# Shaping a minibinder to the strand edge of TsaE

The target was TsaE from Maricaulaceae, a protein that helps make the tRNA modification threonylcarbamoyladenosine. Its site centred on an exposed β-strand, with a proline-containing loop on one side and a glutamate-rich loop and helix on the other. The starting minibinder had 64 residues and met this surface with two strands, a helix and several loops.

Target sequence: MRAGKGLPLPAALHTLLLTVRLRALLAVMNEHTIPIDGPDATRRLGQSLAGLAQPGDIILLSGGLGAGKTTLARAFISRICGVTDVPSPTYTLVQSYLATAGFDVLHADLYRVEDPEELIELGLEEAAETSVLLIEWPDRLDTDLGADRLEIALAFDGRDGQDQTRIARLVAHGSWGARLAGFTL

Starting binder: MPRPYQYQIVIVLDRSGDKKRRRYQIIVYLSKDGDPKVEEIKKDITRKEVASVLRKARRRARAA

In silico complex, binder last:
């Protein structure tokens, strides 16, 4: 049929376009952007993610002060652990809870961490192997903590000039890709 | 039957001096029906002691 030459020019272009479309689709499947309208939506996001979490998961919460990281984290912990009211001592670095399913949940706030070596001494890396690890201000870390991680970035939506609206960008790594397939709030 | 108790272990960083002289506090809370009570406080925990003290605190809290 087409002896002596490679793919016909139209077929080669079609294949390239399909490849670009497939890569774009796969990127969308691993990333989710969720509008957050008020603190109740932030809490619902935390509760939904708690329903998907498994031991060994690492969940990274980034965003500026007041973006809702702590609100999300507390809703997550309340759902997975069955806890309704927990004291928050000043300058808390790490909190450890027992999930109703019997594994530990660690909540670390790295805002005040100046030296990553402190994290090694707290045993977070070792604990992450058998626990759900929820980390606020993860850019204080200088290493990847696990292949099965979920990155959550909370940002203000300045569109309406109101500071109550947020956007949550979720980036799935490892098994989180499948767990978030079709995820909606 | 749901458990009537939930523990929480809190590590607080004391930022007095340089990092080699820093001290930590470990607080164990045990909540009954949403009413948390302090069950144990370990103060002046050195940097090298944190992991061992935390493991012991978790064992005690789980036994409660």
């Amino acid at each position: 049929m087409r002896a002596g030459k490679g793919l016909p020019l139209p077929a080669a272009l079609h294949t390239l376009l399909l490849t670009v479309r497939l890569r774009a689709l796969l990127a969308v499947m691993n990333e989710h952007t969720i509008p957050i309208d008020g603190p109740d939506a932030t809490r619902r996001l935390g509760q939904s993610l708690a329903g998907l979490a498994q031991p060994g998961d690492i969940i990274l919460l980034s965003g500026g002060l007041g973006a809702g990281k702590t609100t999300l984290a507390r809703a997550f912990i309340s759902r997975i652990c069955g806890v309704t009211d927990v004291p928050s001592p000043t300058y808390t670095l790490v909190q450890s809870y027992l999930a109703t399913a019997g594994f530990d949940v660690l909540h670390a706030d790295l805002y005040r961490v100046e030296d990553p070596e402190e994290l090694i001494e707290l045993g977070l890396e070792e604990a992450a192997e058998t626990s759900v690890l929820l980390i606020e201000w993860p850019d204080r870390l200088d290493t990847d903590l696990g292949a099965d991680r979920l990155e959550i970035a909370l940002a203000f939506d300045g569109r309406d000039g109101q500071d109550q609206t947020r956007i949550a960008r979720l980036v799935a790594h490892g098994s989180w890709g499948a767990r978030l397939a079709g995820f909606t709030l | 039957m749901p458990r009537p108790y939930q523990y929480q272990i809190v590590i607080v960083l004391d930022r007095s001096g340089d990092k080699k002289r820093r001290r930590y506090q470990i607080i164990v809370y045990l909540s009954k029906d949403g009413d948390p009570k302090v069950e144990e406080i370990k103060k002046d925990i050195t940097r090298k002691e944190v992991a061992s003290v935390l493991r012991k605190a978790r064992r005690r809290a789980r036994a409660a």

All structures and binding effects here were computed, not measured. A script chose the mutations, and each mutant was built on the running best and compared with it. Residues numbered up to 64 below are the binder's, and all higher numbers are the target's.

## The first strand and the acidic patches

Y7H changed a tyrosine in the binder's first strand that rested on the target's Leu98 and hydrogen-bonded to Asp104. Predicted affinity was lower, and the mutation was dropped. No reliable pose emerged, but the shorter histidine may have struggled to reach both partners.

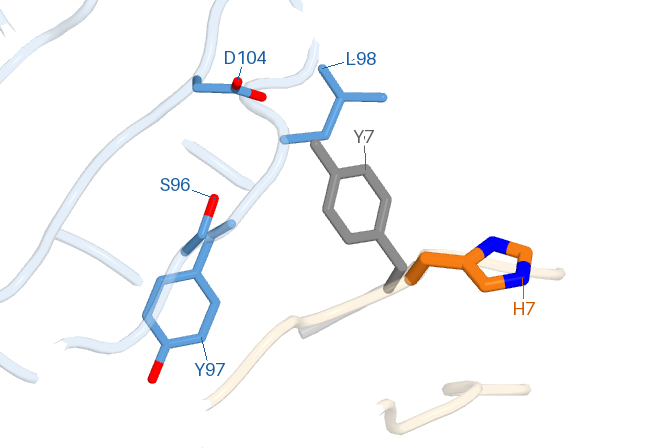
Y7H near Leu98 and Asp104, with the old side chain in gray, the new one in orange and target residues in blue. In every panel, a dashed line is a polar contact in that particular model; only those that persist from model to model count as bonds in the text.

In Q6R+V50L+R62N, Gln6 had touched Val83 and Leu98 and bonded to the Leu98 backbone. On the binder's helix, Val50 had met Leu122, and Arg62 had formed a salt bridge with Asp104. The result was a large predicted loss, so the starting design stayed. The mutant could not be placed with confidence, and no single mutation could be blamed.

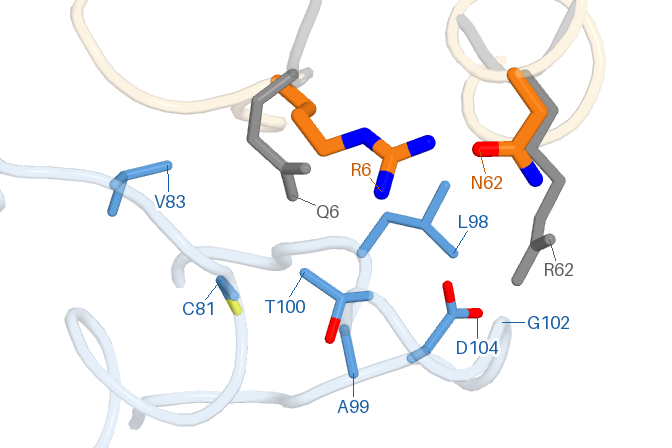
Q6R and R62N with the target's Val83, Leu98 and Asp104.

Q8F replaced a glutamine that lay against Val86 and Tyr97 and hydrogen-bonded to Gln95 and Tyr97. Computed binding stayed about level, and the mutant was not kept. The ring touched Val86, Pro87 and Tyr97, so extra nonpolar contact may have offset the missing hydrogen bonds.

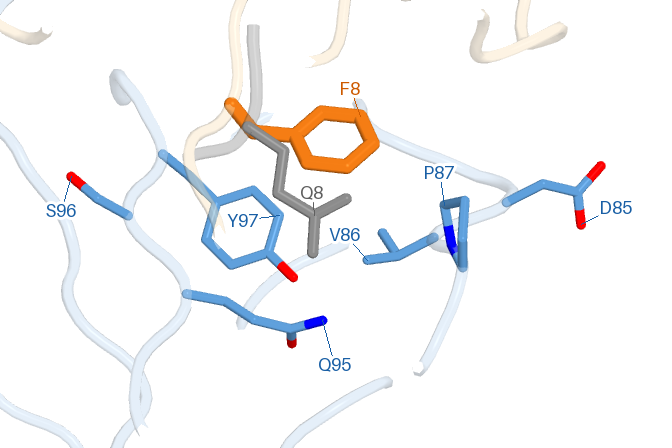
Q8F beside the target's Val86, Pro87, Gln95 and Tyr97.

K19H+R58L+R62T altered three basic residues. Lys19 had paired with Asp115 and Glu117, both arginines with Asp104, and Arg58 had also hydrogen-bonded to Ser96. This mutant scored far below the running best and was discarded. Its pose was uncertain, though shedding so much positive charge plausibly suited this acidic surface poorly.

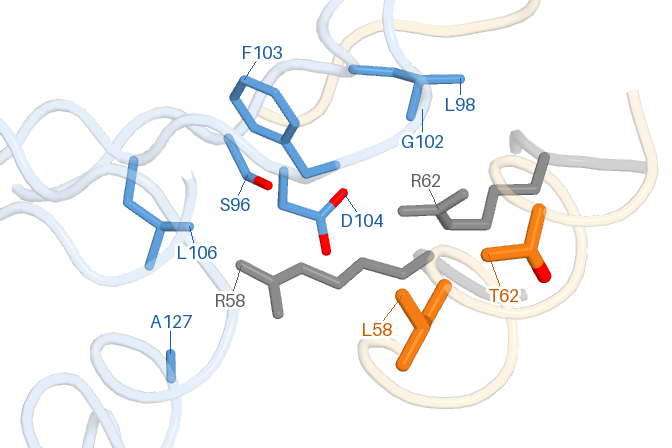
R58L and R62T near Ser96 and Asp104, with the mutant laid onto the earlier design's pose.

I11M+R22V+R62N reached the middle of the strand, where Ile11 made backbone hydrogen bonds with Leu93 and Val94 and side-chain contact with Val94 and Leu122. Arg22 had bridged to Glu114 and Glu118, and Arg62 to Asp104. Computed binding fell sharply, and the mutant was set aside without a dependable pose. Either the lost charges or the more flexible methionine could have contributed.

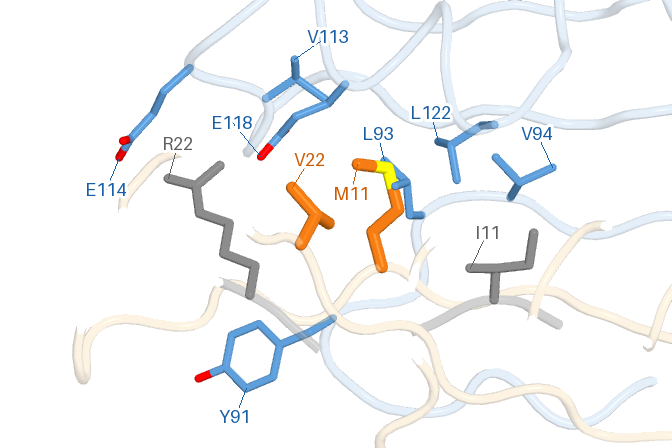
I11M and R22V near Val94, Glu114, Glu118 and Leu122, with the mutant laid onto the earlier design's pose.

Q8N+K19P+V50A changed the glutamine next to Tyr97, the lysine paired with Asp115 and Glu117, and the valine on Leu122. It gave a predicted gain and became the running best. Asn8 still touched Val86 and Tyr97, Pro19 had no lasting target contact, and Ala50 only grazed Leu122. Binder residues Arg47 and Ala51 now met Leu122 and Val12 reached Pro89, although Arg22 lost its bridge to Glu114. The smaller side chains may have let the binder settle differently, but their effects could not be separated.

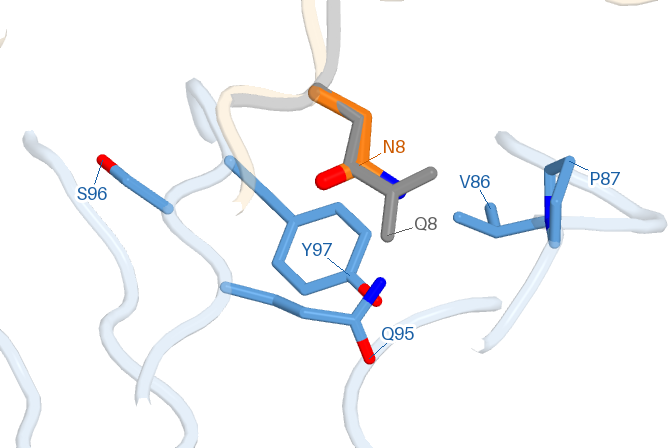
Q8N with the target's Val86, Gln95 and Tyr97.

## Around Glu118 and Leu122

In R22F+S31M+A61M, Arg22 had leaned on Glu118 and formed a salt bridge with it, Ser31 had no regular partner, and Ala61 brushed Leu98. Predicted affinity was much lower, and none of the three was kept. The pose was unreliable, but an aromatic ring was probably a poor substitute for a positive charge beside glutamate.

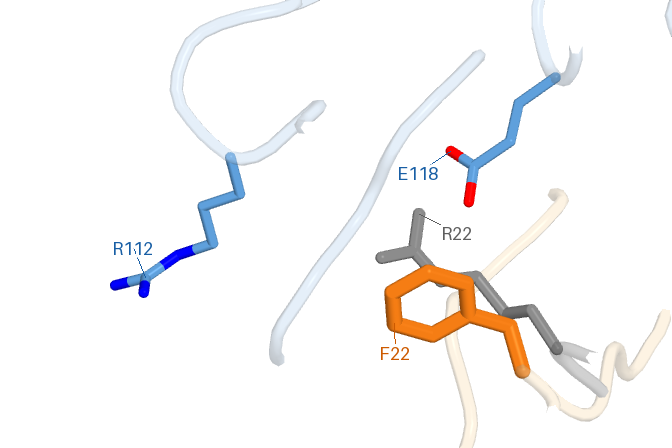
R22F near the target's Arg112 and Glu118.

I9M+R22I+Y24F changed the same arginine, along with Ile9, whose backbone paired with Ser96, and Tyr24, which touched Glu118 and Leu122 and hydrogen-bonded to Glu118. A large predicted loss left the running best in place. No convincing pose was found. Neither isoleucine nor phenylalanine has a polar side chain, so Glu118 may have been left short of partners.

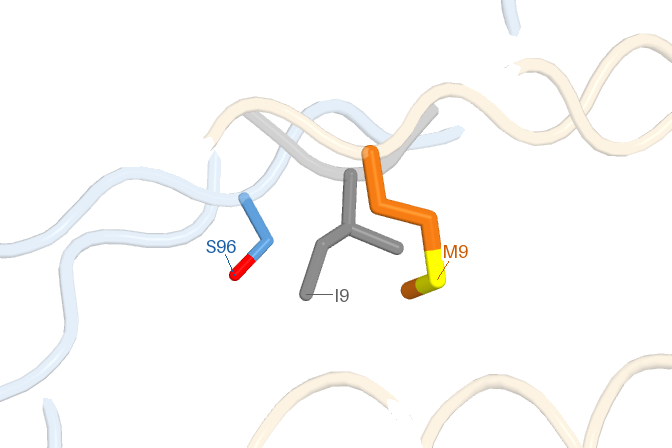
I9M beside the target's Ser96.

Y24R+D33Q+R47A combined that tyrosine with Asp33, which had no stable target contact, and Arg47, which lay across Glu118, Glu121 and Leu122 and bridged to Glu121. The set was expected to hurt badly and was dropped. Losing the ring over Leu122 might have mattered, but without a trustworthy pose the cause stayed open.

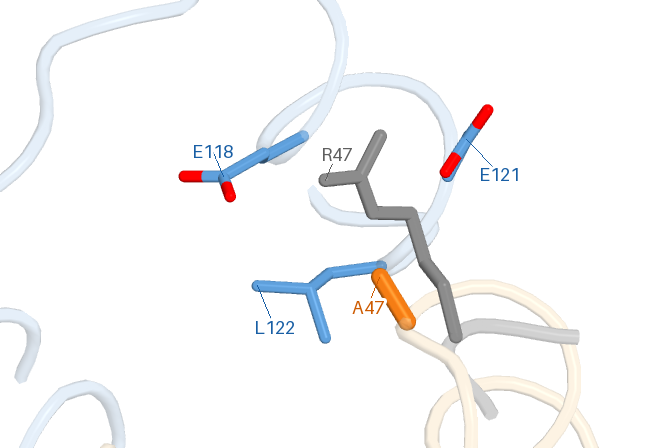
R47A near the target's Glu118, Glu121 and Leu122.

## The binder's helix and the central strand

A57L enlarged a helix alanine that had no consistent contact with the target. Computed binding went up, and the mutation was carried forward. Leu57 reached Ser96, suggesting that it filled spare room over the target's strand. The predicted gain came even though Arg58 and Arg62 lost their bridges to Asp104 and Tyr24 stopped packing against Glu118.

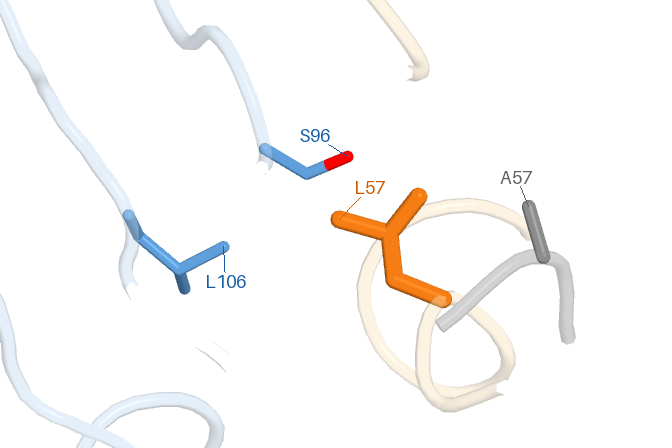
A57L near Ser96 and Leu106, with the old binder laid onto the new pose.

In Q6N+L54F, Gln6 had touched Val83 and Leu98 and bonded to the Leu98 backbone, while Leu54 had rested on Leu122. The pair scored above the running best and replaced it. Asn6 kept the Val83 contact, and Phe54 lay over Val94 and Ser96. Arg58 regained Asp104, though Ile9 lost its backbone bond to Ser96. The broad ring may have covered the strand better, but it was never tested alone.

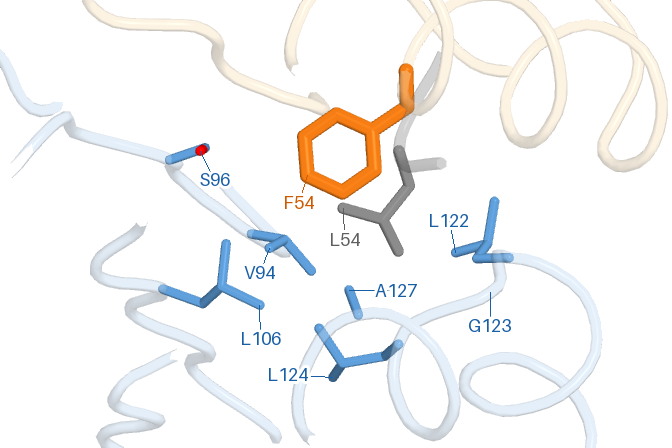
L54F among the target's Val94, Ser96 and Leu122.

I11V+P36K+R47A changed the isoleucine on Val94, a loop proline against Asp85 and Pro87, and the arginine now bridging to Glu118 and Glu121. Predicted affinity was about the same, so the running best stood. Val11 preserved the backbone pairing and touched Val94 and Leu122, Lys36 bonded to the Asp85 backbone, and Ala47 still met Glu121. Arg22 gained a bridge to Asp115, perhaps making up for those lost with Arg47.

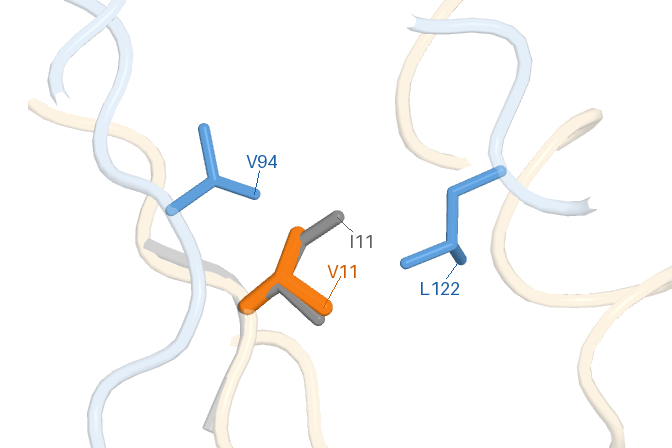
I11V with the target's Val94 and Leu122.

I11F+L13F+R62Q involved two strand-pairing residues: Ile11, bonded through its backbone to Leu93 and Val94, and Leu13, bonded to Tyr91 and touching Leu93 and Arg112. Arg62 had again been paired with Asp104. Computed binding went down, and the mutant was dropped. Phe11 now paired with Tyr91, Phe13 lay against Tyr91 and Arg112, and Gln62 bonded to Thr130. Phe54 left Val94 and Ser96 for Ala127. The two new rings may have pushed the strand out of register.

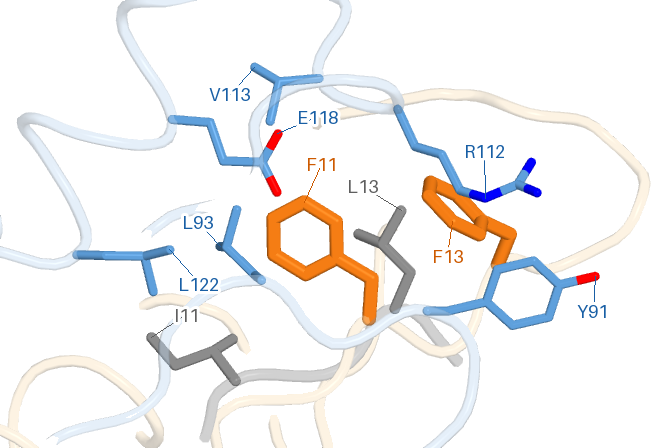
I11F and L13F near Tyr91, Leu93 and Arg112, with the old binder laid onto the new pose.

## The loops on either side

In S31L+A51G+V53L, the second strand's Ser31 had only skimmed Asp85, Ala51 had touched Leu122, and Val53 had no persistent target contact. The combination was expected to help and became the running best. Leu31 met Val83, Pro87 and Tyr97, while Gly51 hardly reached the target and Leu53 still had no regular partner there. Covering that nonpolar patch was the likeliest explanation, though Leu31 was not tested separately.

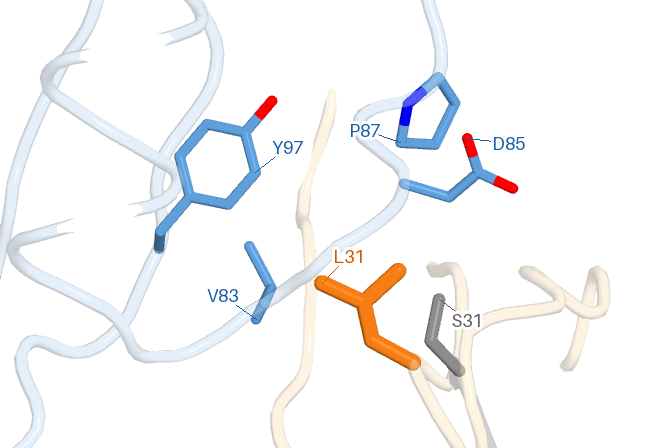
S31L among the target's Val83, Asp85, Pro87 and Tyr97.

R22K+F54M+A61L changed an arginine that bridged to Glu114 and Glu118 and bonded to the Arg112 backbone, the ring on Val94 and Ser96, and an alanine just touching Leu98. It brought a predicted loss and was not kept. Lys22 retained both salt bridges but not the backbone bond, Met54 kept the ring's partners, and Leu61 found no steady one. Tyr24 also let go of Glu118. Matching the charge and nonpolar character may not have been enough to preserve the fit.

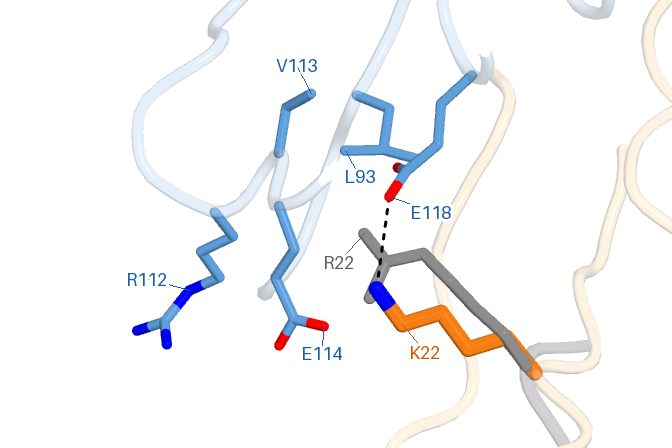
R22K near the target's Arg112, Glu114 and Glu118.

## What the site asked of a binder

The best design overall carried Q6N+Q8N+K19P+S31L+V50A+A51G+V53L+L54F+A57L. It scored far above the start, and its interface was predicted with confidence.

Final binder: MPRPYNYNIVIVLDRSGDPKRRRYQIIVYLLKDGDPKVEEIKKDITRKEAGSLFRKLRRRARAA

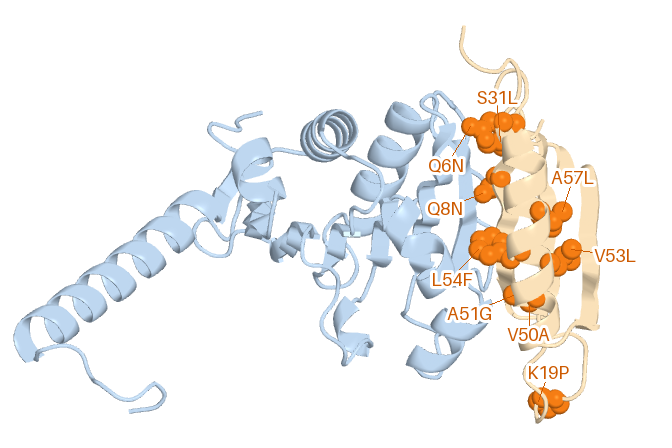
The final complex, with the target in pale blue, the binder in pale orange and side chains that differ from the start as orange spheres.

The predictions favored a binder that paired its backbone with the target's strand, through positions 9, 11 and 13 against Ser96, Val94, Leu93 and Tyr91. Branched aliphatic side chains suited this stretch, with asparagines at 6 and 8 adding hydrogen bonds and tyrosine preferred to histidine at 7.

Around that pairing, they favored nonpolar cover: Phe54 over Val94 and Ser96, Leu31 on Val83, Pro87 and Tyr97, and Tyr24 on Leu93 and Leu122, with its hydroxyl bonded to Glu118. Leucine at 57 was the only predicted gain traced to a single mutation, although its Ser96 contact did not persist in the final model.

At the acidic edges, they favored Arg22 facing Glu114 and Glu118, and Arg58 and Arg62 facing Asp104. Every mutant that replaced one of these scored lower, though always alongside other mutations, whereas Lys19 and Arg47 could be replaced in some combinations without a predicted loss. The models argued against stripping several of these charges at once, putting a nonpolar residue at 22, or crowding positions 11 and 13 with aromatic rings.